User: Target, a bacterial DUF6922 domain-containing protein: MSAKLPLDLKRYFWDVDFKDLDLRTDAYFILKRIIDRGNTPALKWALSQYSADQIKELVLNSRDLSRKTANFWTKLFALDPKQVPCLVKPYSRIPFGVSPN

Starting nanobody: QVQLQESGGGLVQAGGSLRLSCAVSGSDIRFYILDWYRQAPGKQRELVASLLYEELPDYADSVKGRFTITRDNAKNTVYLQMNSLKPEDTAVYYCHAMSLLYTGPGRGPGYWGQGTQVTVSS

Folding the sequences together gives this model.
């Protein structure tokens, strides 16, 4: 029904054209950004739009969550930390001098 | 069925302190975003404090430095410590819980307590 993000979320999407975000096709991008960087109103909005199962899938598959965020949701879902990519060592042994983008 | 019961409200002079409690039954508070809202006469209900994830409090600008939200998982209870109270803090205070584990479409509402009155006299 509501296909557009509230304007007060724009500050979390600095690297894209905010008006082009689609709640359905960009769901995991939006959800990932919000659970990792959002404040309480932002997280409440995300929980009204997306399910806990989508968050669980994100945690099990994403390599782009902070360790703090990944750890919290892993404990909440009672997941095996060894199955959570953000909680295992990076696949690169030594990062390049400038962080890869 | 999740139920929230606030207590600790009352009448206090400006500059005083109160501690509100919200006892939760029917589920474990670790699975919820826990908030305090307030509603003054003639105004809309506003968010005062929330406890995002276990350790990350968030506050309305009007109460920062004066109010502290905490929780006690063993007692399944969330608290709001209110210091340096002002007449502007006079309101009914509501506890609110929103599930982190709920699955389903369009879920905005959580669970509300009945509210507890806080009155700050000058």
């Amino acid at each position: 029904m509501s296909a557009k993000l509230p304007l007060d979320l724009k500050r979390y999407f600095w690297d894209v054209d905010f008006k082009d975000l689609d709640l359905r096709t960009d769901a995991y991008f939006i959800l990932k950004r919000i659970i990792d960087r959002g404040n309480t109103p932002a997280l409440k909005w995300a929980l009204s739009q997306y399910s806990a199962d989508q968050i669980k899938e994100l945690v099990l598959n994403s390599r782009d969550l902070s360790r703090k965020t990944a750890n919290f949701w892993t404990k909440l879902f009672a997941l095996d930390p060894k199955q959570v990519p953000c909680l295992v060592k990076p696949y690169s042994r030594i990062p390049f001098g400038v962080s890869p983008n | 069925q999740v139920q929230l019961q606030e207590s600790g409200g009352g009448l206090v002079q400006a500059g005083g302190s109160l501690r509100l409690s919200c006892a939760v039954s029917g589920s474990d508070i670790r699975f919820y975003i826990l908030d305090w809202y307030r509603q003054a006469p003639g105004k809309q209900r506003e968010l005062v404090a929330s406890l995002l994830y276990e350790e990350l409090p968030d506050y309305a600008d009007s109460v920062k430095g004066r109010f502290t939200i905490t929780r006690d998982n063993a007692k399944n209870t969330v608290y709001l410590q209110m210091n340096s109270l002002k007449p502007e803090d006079t309101a009914v205070y509501y506890c609110h819980a929103m599930s982190l584990l709920y699955t389903g479409p369009g879920r905005g509402p959580g669970y509300w307590g009945q509210g507890t009155q806080v009155t700050v006299s000058s």

Where does the nanobody sit?

Model: It covers a mostly helical patch of the target, including Thr40, Leu43, Lys44, Leu47, Ser48, Ala52, Asp53, Phe72, Trp73, Leu76 and Phe77. All structures and outcomes here are computed, not measured. Numbering is sequential along each chain, with no antibody scheme, and edits always refer to the binder.

User: What do I33Y in CDR1 and E54V and E55Y in CDR2 do?

Model: The mutant ranks worse, so the parent sequence stays. Ile33 lies against the target's Leu43 and Lys44, Glu54 against its Phe72, and Glu55 has no lasting contact. The mutant cannot be placed reliably. Tyrosine may be too bulky at 33, but the edits cannot be separated.

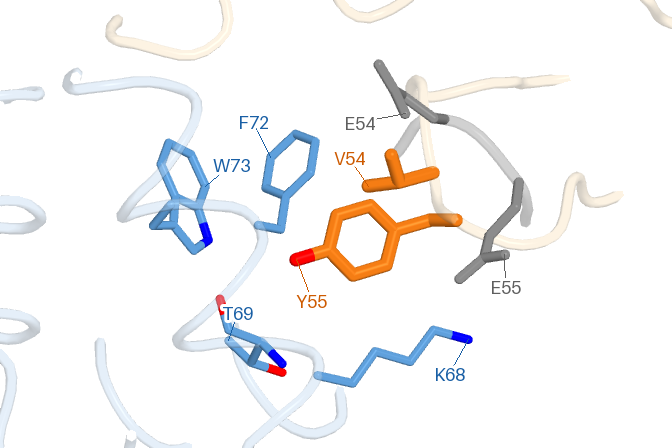
E55Y and E54V, overlaid on the earlier pose near the target's Phe72 and Trp73, with old side chains gray, new ones orange and target residues blue. These views use one predicted model apiece and draw its polar contacts as dashes; only those that persist from model to model count as bonds in the text.

User: And D35Y in CDR1 with G104S in CDR3?

Model: Predicted affinity falls sharply, and neither is kept. Asp35 forms a salt bridge with the target's Lys44, while Gly104 only grazes its Ser51. No dependable pose emerges, plausibly because tyrosine replaces the lysine's charge partner with a large neutral ring.

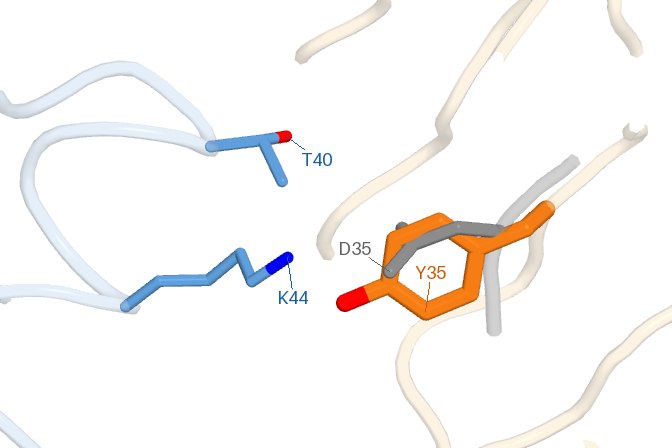
D35Y beside the target's Thr40 and Lys44.

User: What about D35T, with S50R and D58A in CDR2?

Model: This mutant ranks far worse and is dropped. Ser50 hydrogen-bonds to the target's Thr40, and Asp58 brushes its Asn39, Thr40 and Pro41. The new pose is uncertain, but removing the salt bridge and adding arginine probably makes the surface too positive for the target's Lys44.

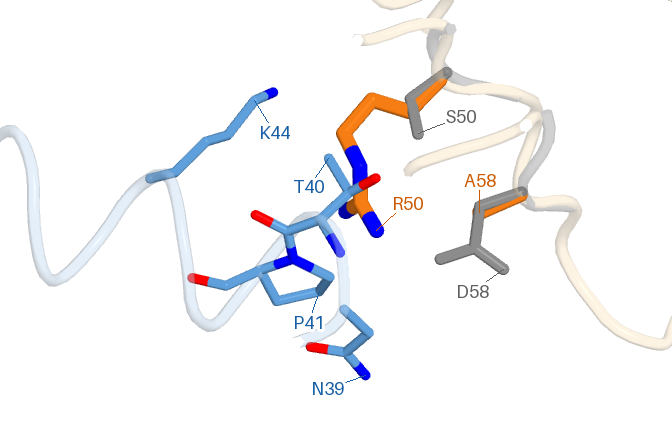
S50R and D58A, overlaid on the earlier pose near the target's Thr40, Pro41 and Lys44.

User: How do L34M in CDR1 and L101I in CDR3 fare?

Model: Predicted affinity is higher, and this becomes the parent sequence. Position 34 has no steady contact either way. Ile101 covers the target's Leu76 and Phe77 as leucine does, while binder Tyr102 loses its backbone hydrogen bond to the target's Ala52. Isoleucine's branching may suit this hydrophobic patch, but the contacts do not explain the gain.

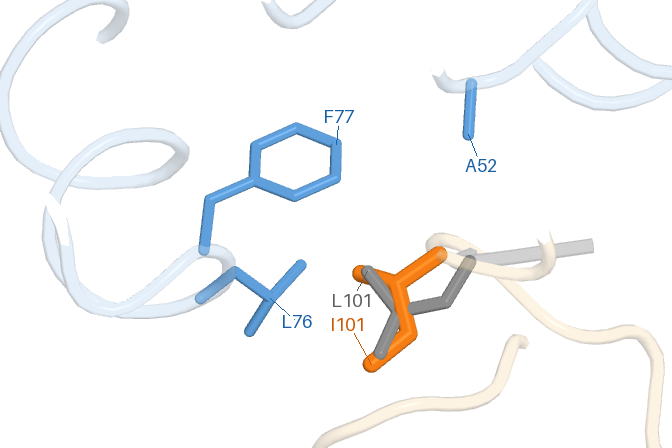
L101I with the target's Ala52, Leu76 and Phe77.

User: What happens with Y53S in CDR2 and R107N in CDR3?

Model: The pair is expected to enhance affinity and is carried forward. Ser53 gives up the tyrosine's contact with the target's Phe72, so that ring appears dispensable. Asn107 rests on the target's Ser48, as arginine does, and binder Ser50 gains a hydrogen bond to the target's Lys44. Shedding a positive charge near that lysine's helix may help.

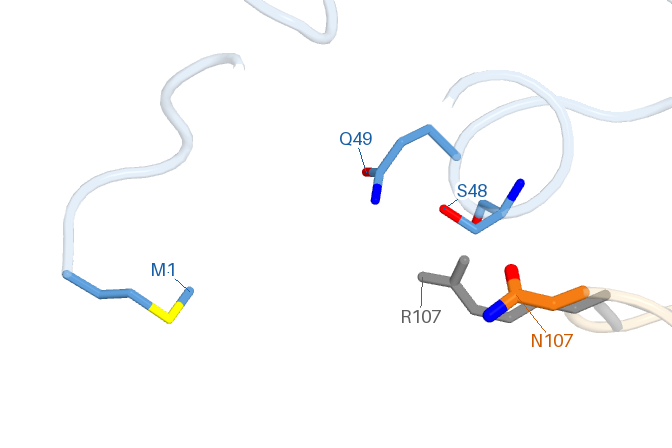
R107N near the target's Ser48 and Gln49.

User: And L52S in CDR2 with M98F in CDR3?

Model: They are computed to be strongly unfavorable and are discarded. Leu52 nestles against the target's Leu43 and Phe72, whereas serine only skims its Thr40 and Phe72. Phe98 keeps methionine's contacts with the target's Lys44 and Leu47. Binder Glu55 and Thr103 gain contacts, including a salt bridge from Glu55 to the target's Lys68, but Ile33, Ser50 and Leu100 lose some. Lost hydrophobic cover at 52 or crowding at 98 could be responsible.

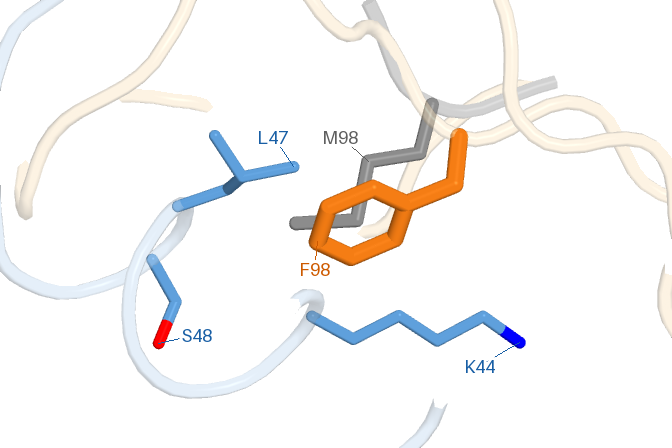
M98F beside the target's Lys44, Leu47 and Ser48.

User: What about D35P, with M98Y and T103S in CDR3?

Model: Predicted affinity is much lower, so the parent sequence stands. Asp35 and Met98 both meet the target's Lys44, and Thr103 lies on its Ala52 and Asp53. The mutant has no trustworthy pose. Proline cannot form the salt bridge and may distort the strand, while tyrosine adds bulk nearby.

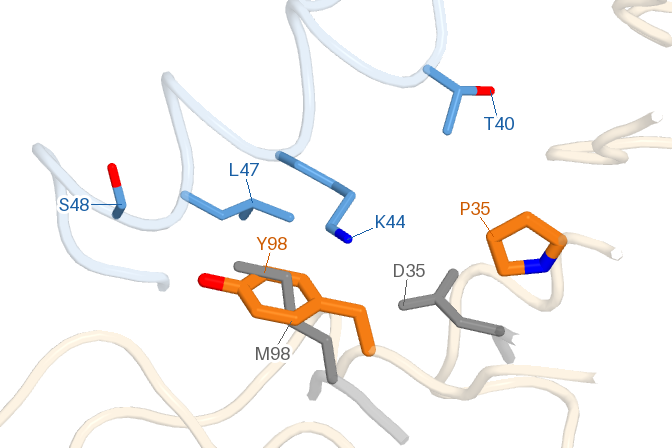
M98Y and D35P around the target's Lys44 and Leu47.

User: What do L56N in CDR2 and G108S in CDR3 do?

Model: The mutant ranks better and becomes the parent sequence. Position 56 grazes the target's Thr40 before and after, and Ser108 lightly touches its Leu47, where glycine has no steady contact. Framework Tyr37 takes over from Ser50 in hydrogen-bonding to the target's Lys44. A polar residue may suit the edge at 56, and serine may steady CDR3, though these small shifts settle little.

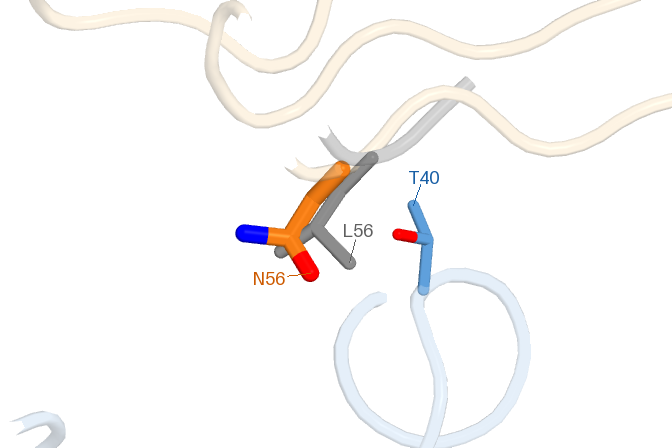
L56N near the target's Thr40.

User: How about M98P and N107Y, both in CDR3?

Model: Predicted affinity drops steeply, and both are left behind. Met98 rests on the target's Lys44 and Leu47, and in this parent sequence Asn107 hydrogen-bonds to the backbone of its Ser48. The mutant's placement is unreliable. Proline could bend the base of the loop, and tyrosine may be unable to reproduce the amide's bond.

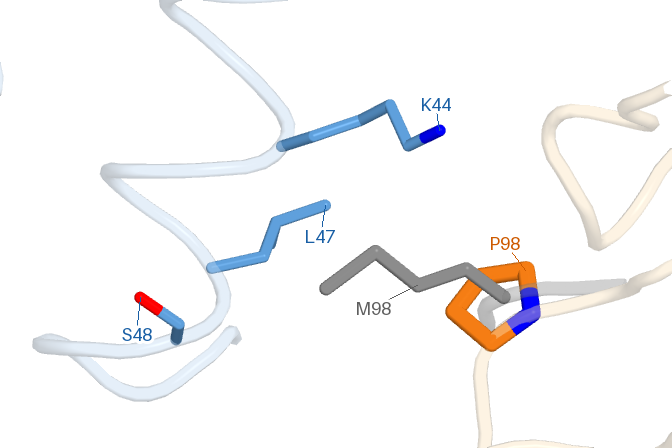
M98P, overlaid on the earlier pose by the target's Lys44, Leu47 and Ser48.

User: And I33T with I101L?

Model: They are expected to reduce affinity greatly and are not kept. Ile33 spans the target's Thr40, Leu43 and Lys44, but the smaller, more polar threonine loses Leu43. Leu101 still covers the target's Leu76 and Phe77, and binder Asp35, Leu47 and Ser50 add some packing. The gap at 33 is a likely cost, although reverting 101 may contribute.

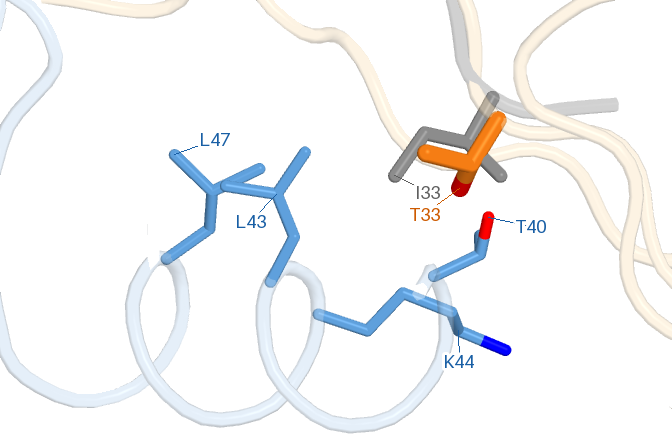
I33T among the target's Thr40, Leu43 and Lys44.

User: What do S99L, Y102L and T103H do to CDR3?

Model: This mutant ranks far worse, leaving the parent sequence unchanged. Ser99 grazes the target's Leu47, Tyr102 again bonds backbone to backbone with its Ala52, and Thr103 lies on its Ala52 and Asp53. The edits may reshape the loop, but without a credible pose the cause is unclear.

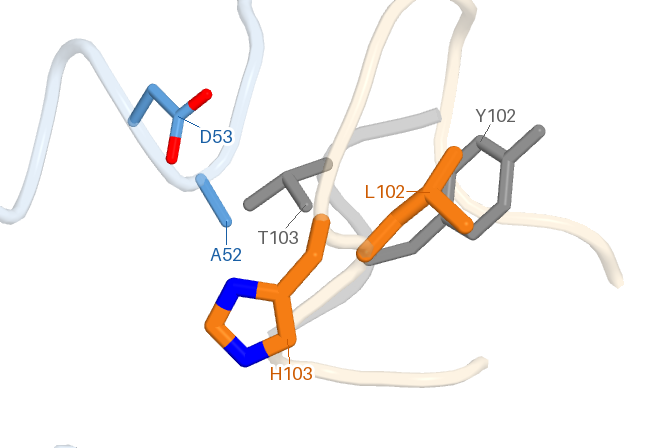
T103H and Y102L near the target's Ala52 and Asp53.

User: What about I33R with S50E?

Model: The pair is computed to be highly unfavorable and is set aside. Both positions face the target's Thr40 and Lys44, Ile33 closely and Ser50 loosely. No convincing pose results. Glutamate might pair with the lysine, but arginine would put a like charge beside it and a polar tip near the target's Leu43.

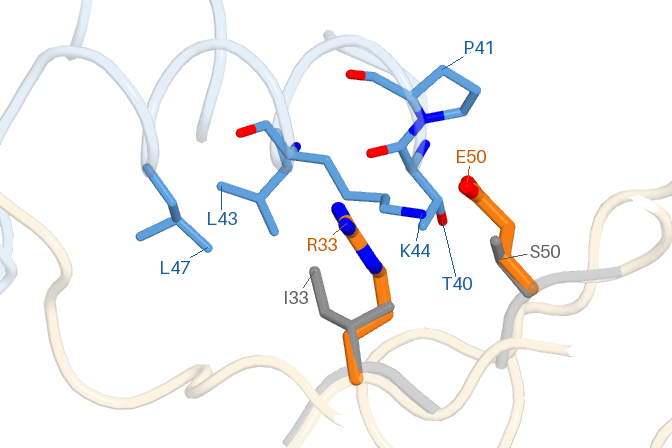
I33R and S50E, overlaid on the earlier pose around the target's Thr40, Leu43 and Lys44.

User: And L52D with I101L?

Model: Predicted affinity is far lower, so neither is adopted. Leu52 sits on the target's Leu43 and Phe72, and Ile101 on its Leu76 and Phe77. The mutant cannot be positioned with confidence. Since the starting design docks with Leu101, the likelier problem is aspartate's charge against a hydrophobic surface.

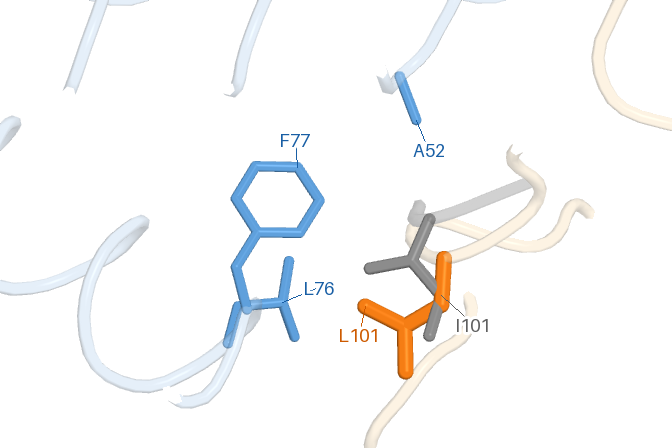
I101L beside the target's Leu76 and Phe77.

User: How do M98I, S99N and T103H fare?

Model: Predicted affinity rises, giving a new parent sequence. Ile98 keeps contact with the target's Lys44 but leaves its Leu47, as does Asn99. His103 gives up threonine's contact with the target's Ala52 and hydrogen-bonds to its Asp53, a natural partner for a donor. Binder Ser50 regains its bond to the target's Lys44, and Tyr102 loses its backbone bond. T103H also appears in a much poorer mutant, so the accompanying edits evidently matter.

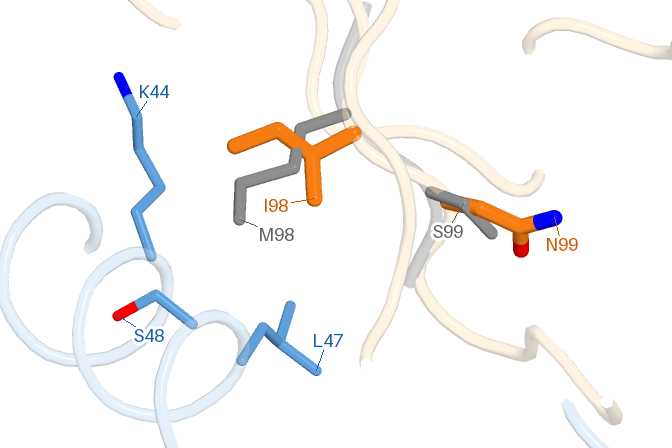
M98I and S99N near the target's Lys44 and Leu47.

User: What about P57T in CDR2 and G110K in CDR3?

Model: Predicted affinity is essentially unchanged, and the parent sequence stays. Neither original residue has a steady target contact. Thr57 adds none and Lys110 only brushes the target's Ser48, so both seem peripheral.

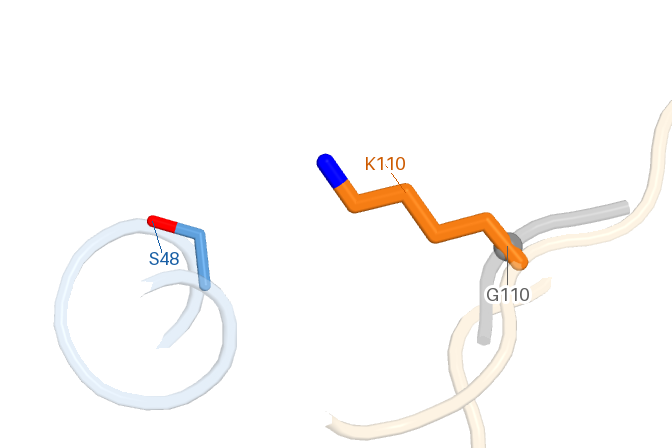
G110K near the target's Ser48.

User: And L100F with I101T in CDR3?

Model: The mutant ranks much worse and is dropped. Leu100 lies against the target's Trp73 and Leu76, and Ile101 against its Leu76 and Phe77. The resulting pose is uncertain. Phenylalanine may be too large here, while threonine brings a hydroxyl to a nonpolar patch.

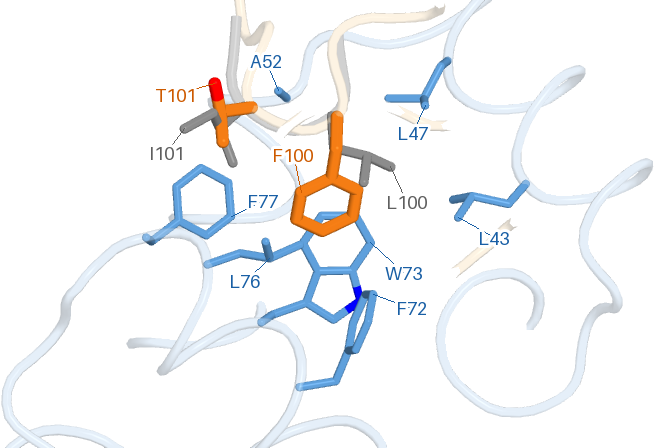
L100F and I101T, overlaid on the earlier pose by the target's Trp73, Leu76 and Phe77.

User: Which design comes out best?

Model: The one carrying L34M, Y53S, L56N, M98I, S99N, L101I, T103H, R107N and G108S. It ranks far better than the start, and its interface is predicted with confidence.

Final sequence: QVQLQESGGGLVQAGGSLRLSCAVSGSDIRFYIMDWYRQAPGKQRELVASLLSEENPDYADSVKGRFTITRDNAKNTVYLQMNSLKPEDTAVYYCHAINLIYHGPGNSPGYWGQGTQVTVSS

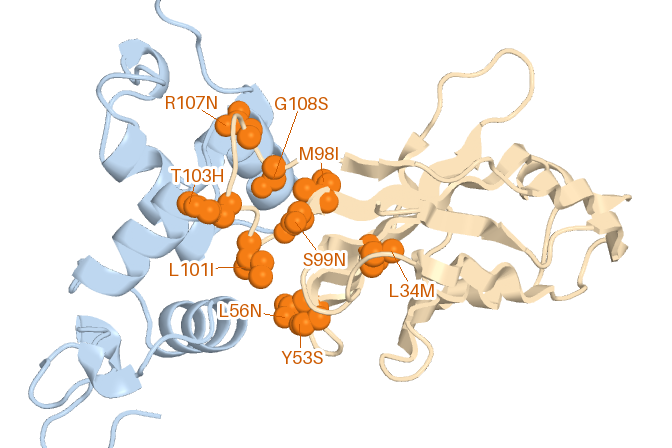
The final complex, with the target pale blue, the binder pale orange and side chains that differ from the start as orange spheres.

User: What does this target want from a binder?

Model: The predictions favor surrounding the target's Lys44 with an acid at binder position 35, hydroxyls at 37 and 50, and aliphatic side chains at 33 and 98. They also favor hydrophobic cover: binder Ile33 and Leu52 over the target's Leu43 and Phe72, and Phe31, Leu100 and Ile101 over its Trp73, Leu76 and Phe77. At the rim, polar residues fit, with binder His103 bonding to the target's Asp53, Asn107 to its Ser48 backbone, and Ser108 resting on its Leu47.

They disfavor losing Asp35, placing arginine at 33 or 50, putting polar residues at 33, 52 or 101, and using aromatics at 33, 98 or 100 or proline at 98. Every mutant combines edits, so these preferences for individual positions remain inferences.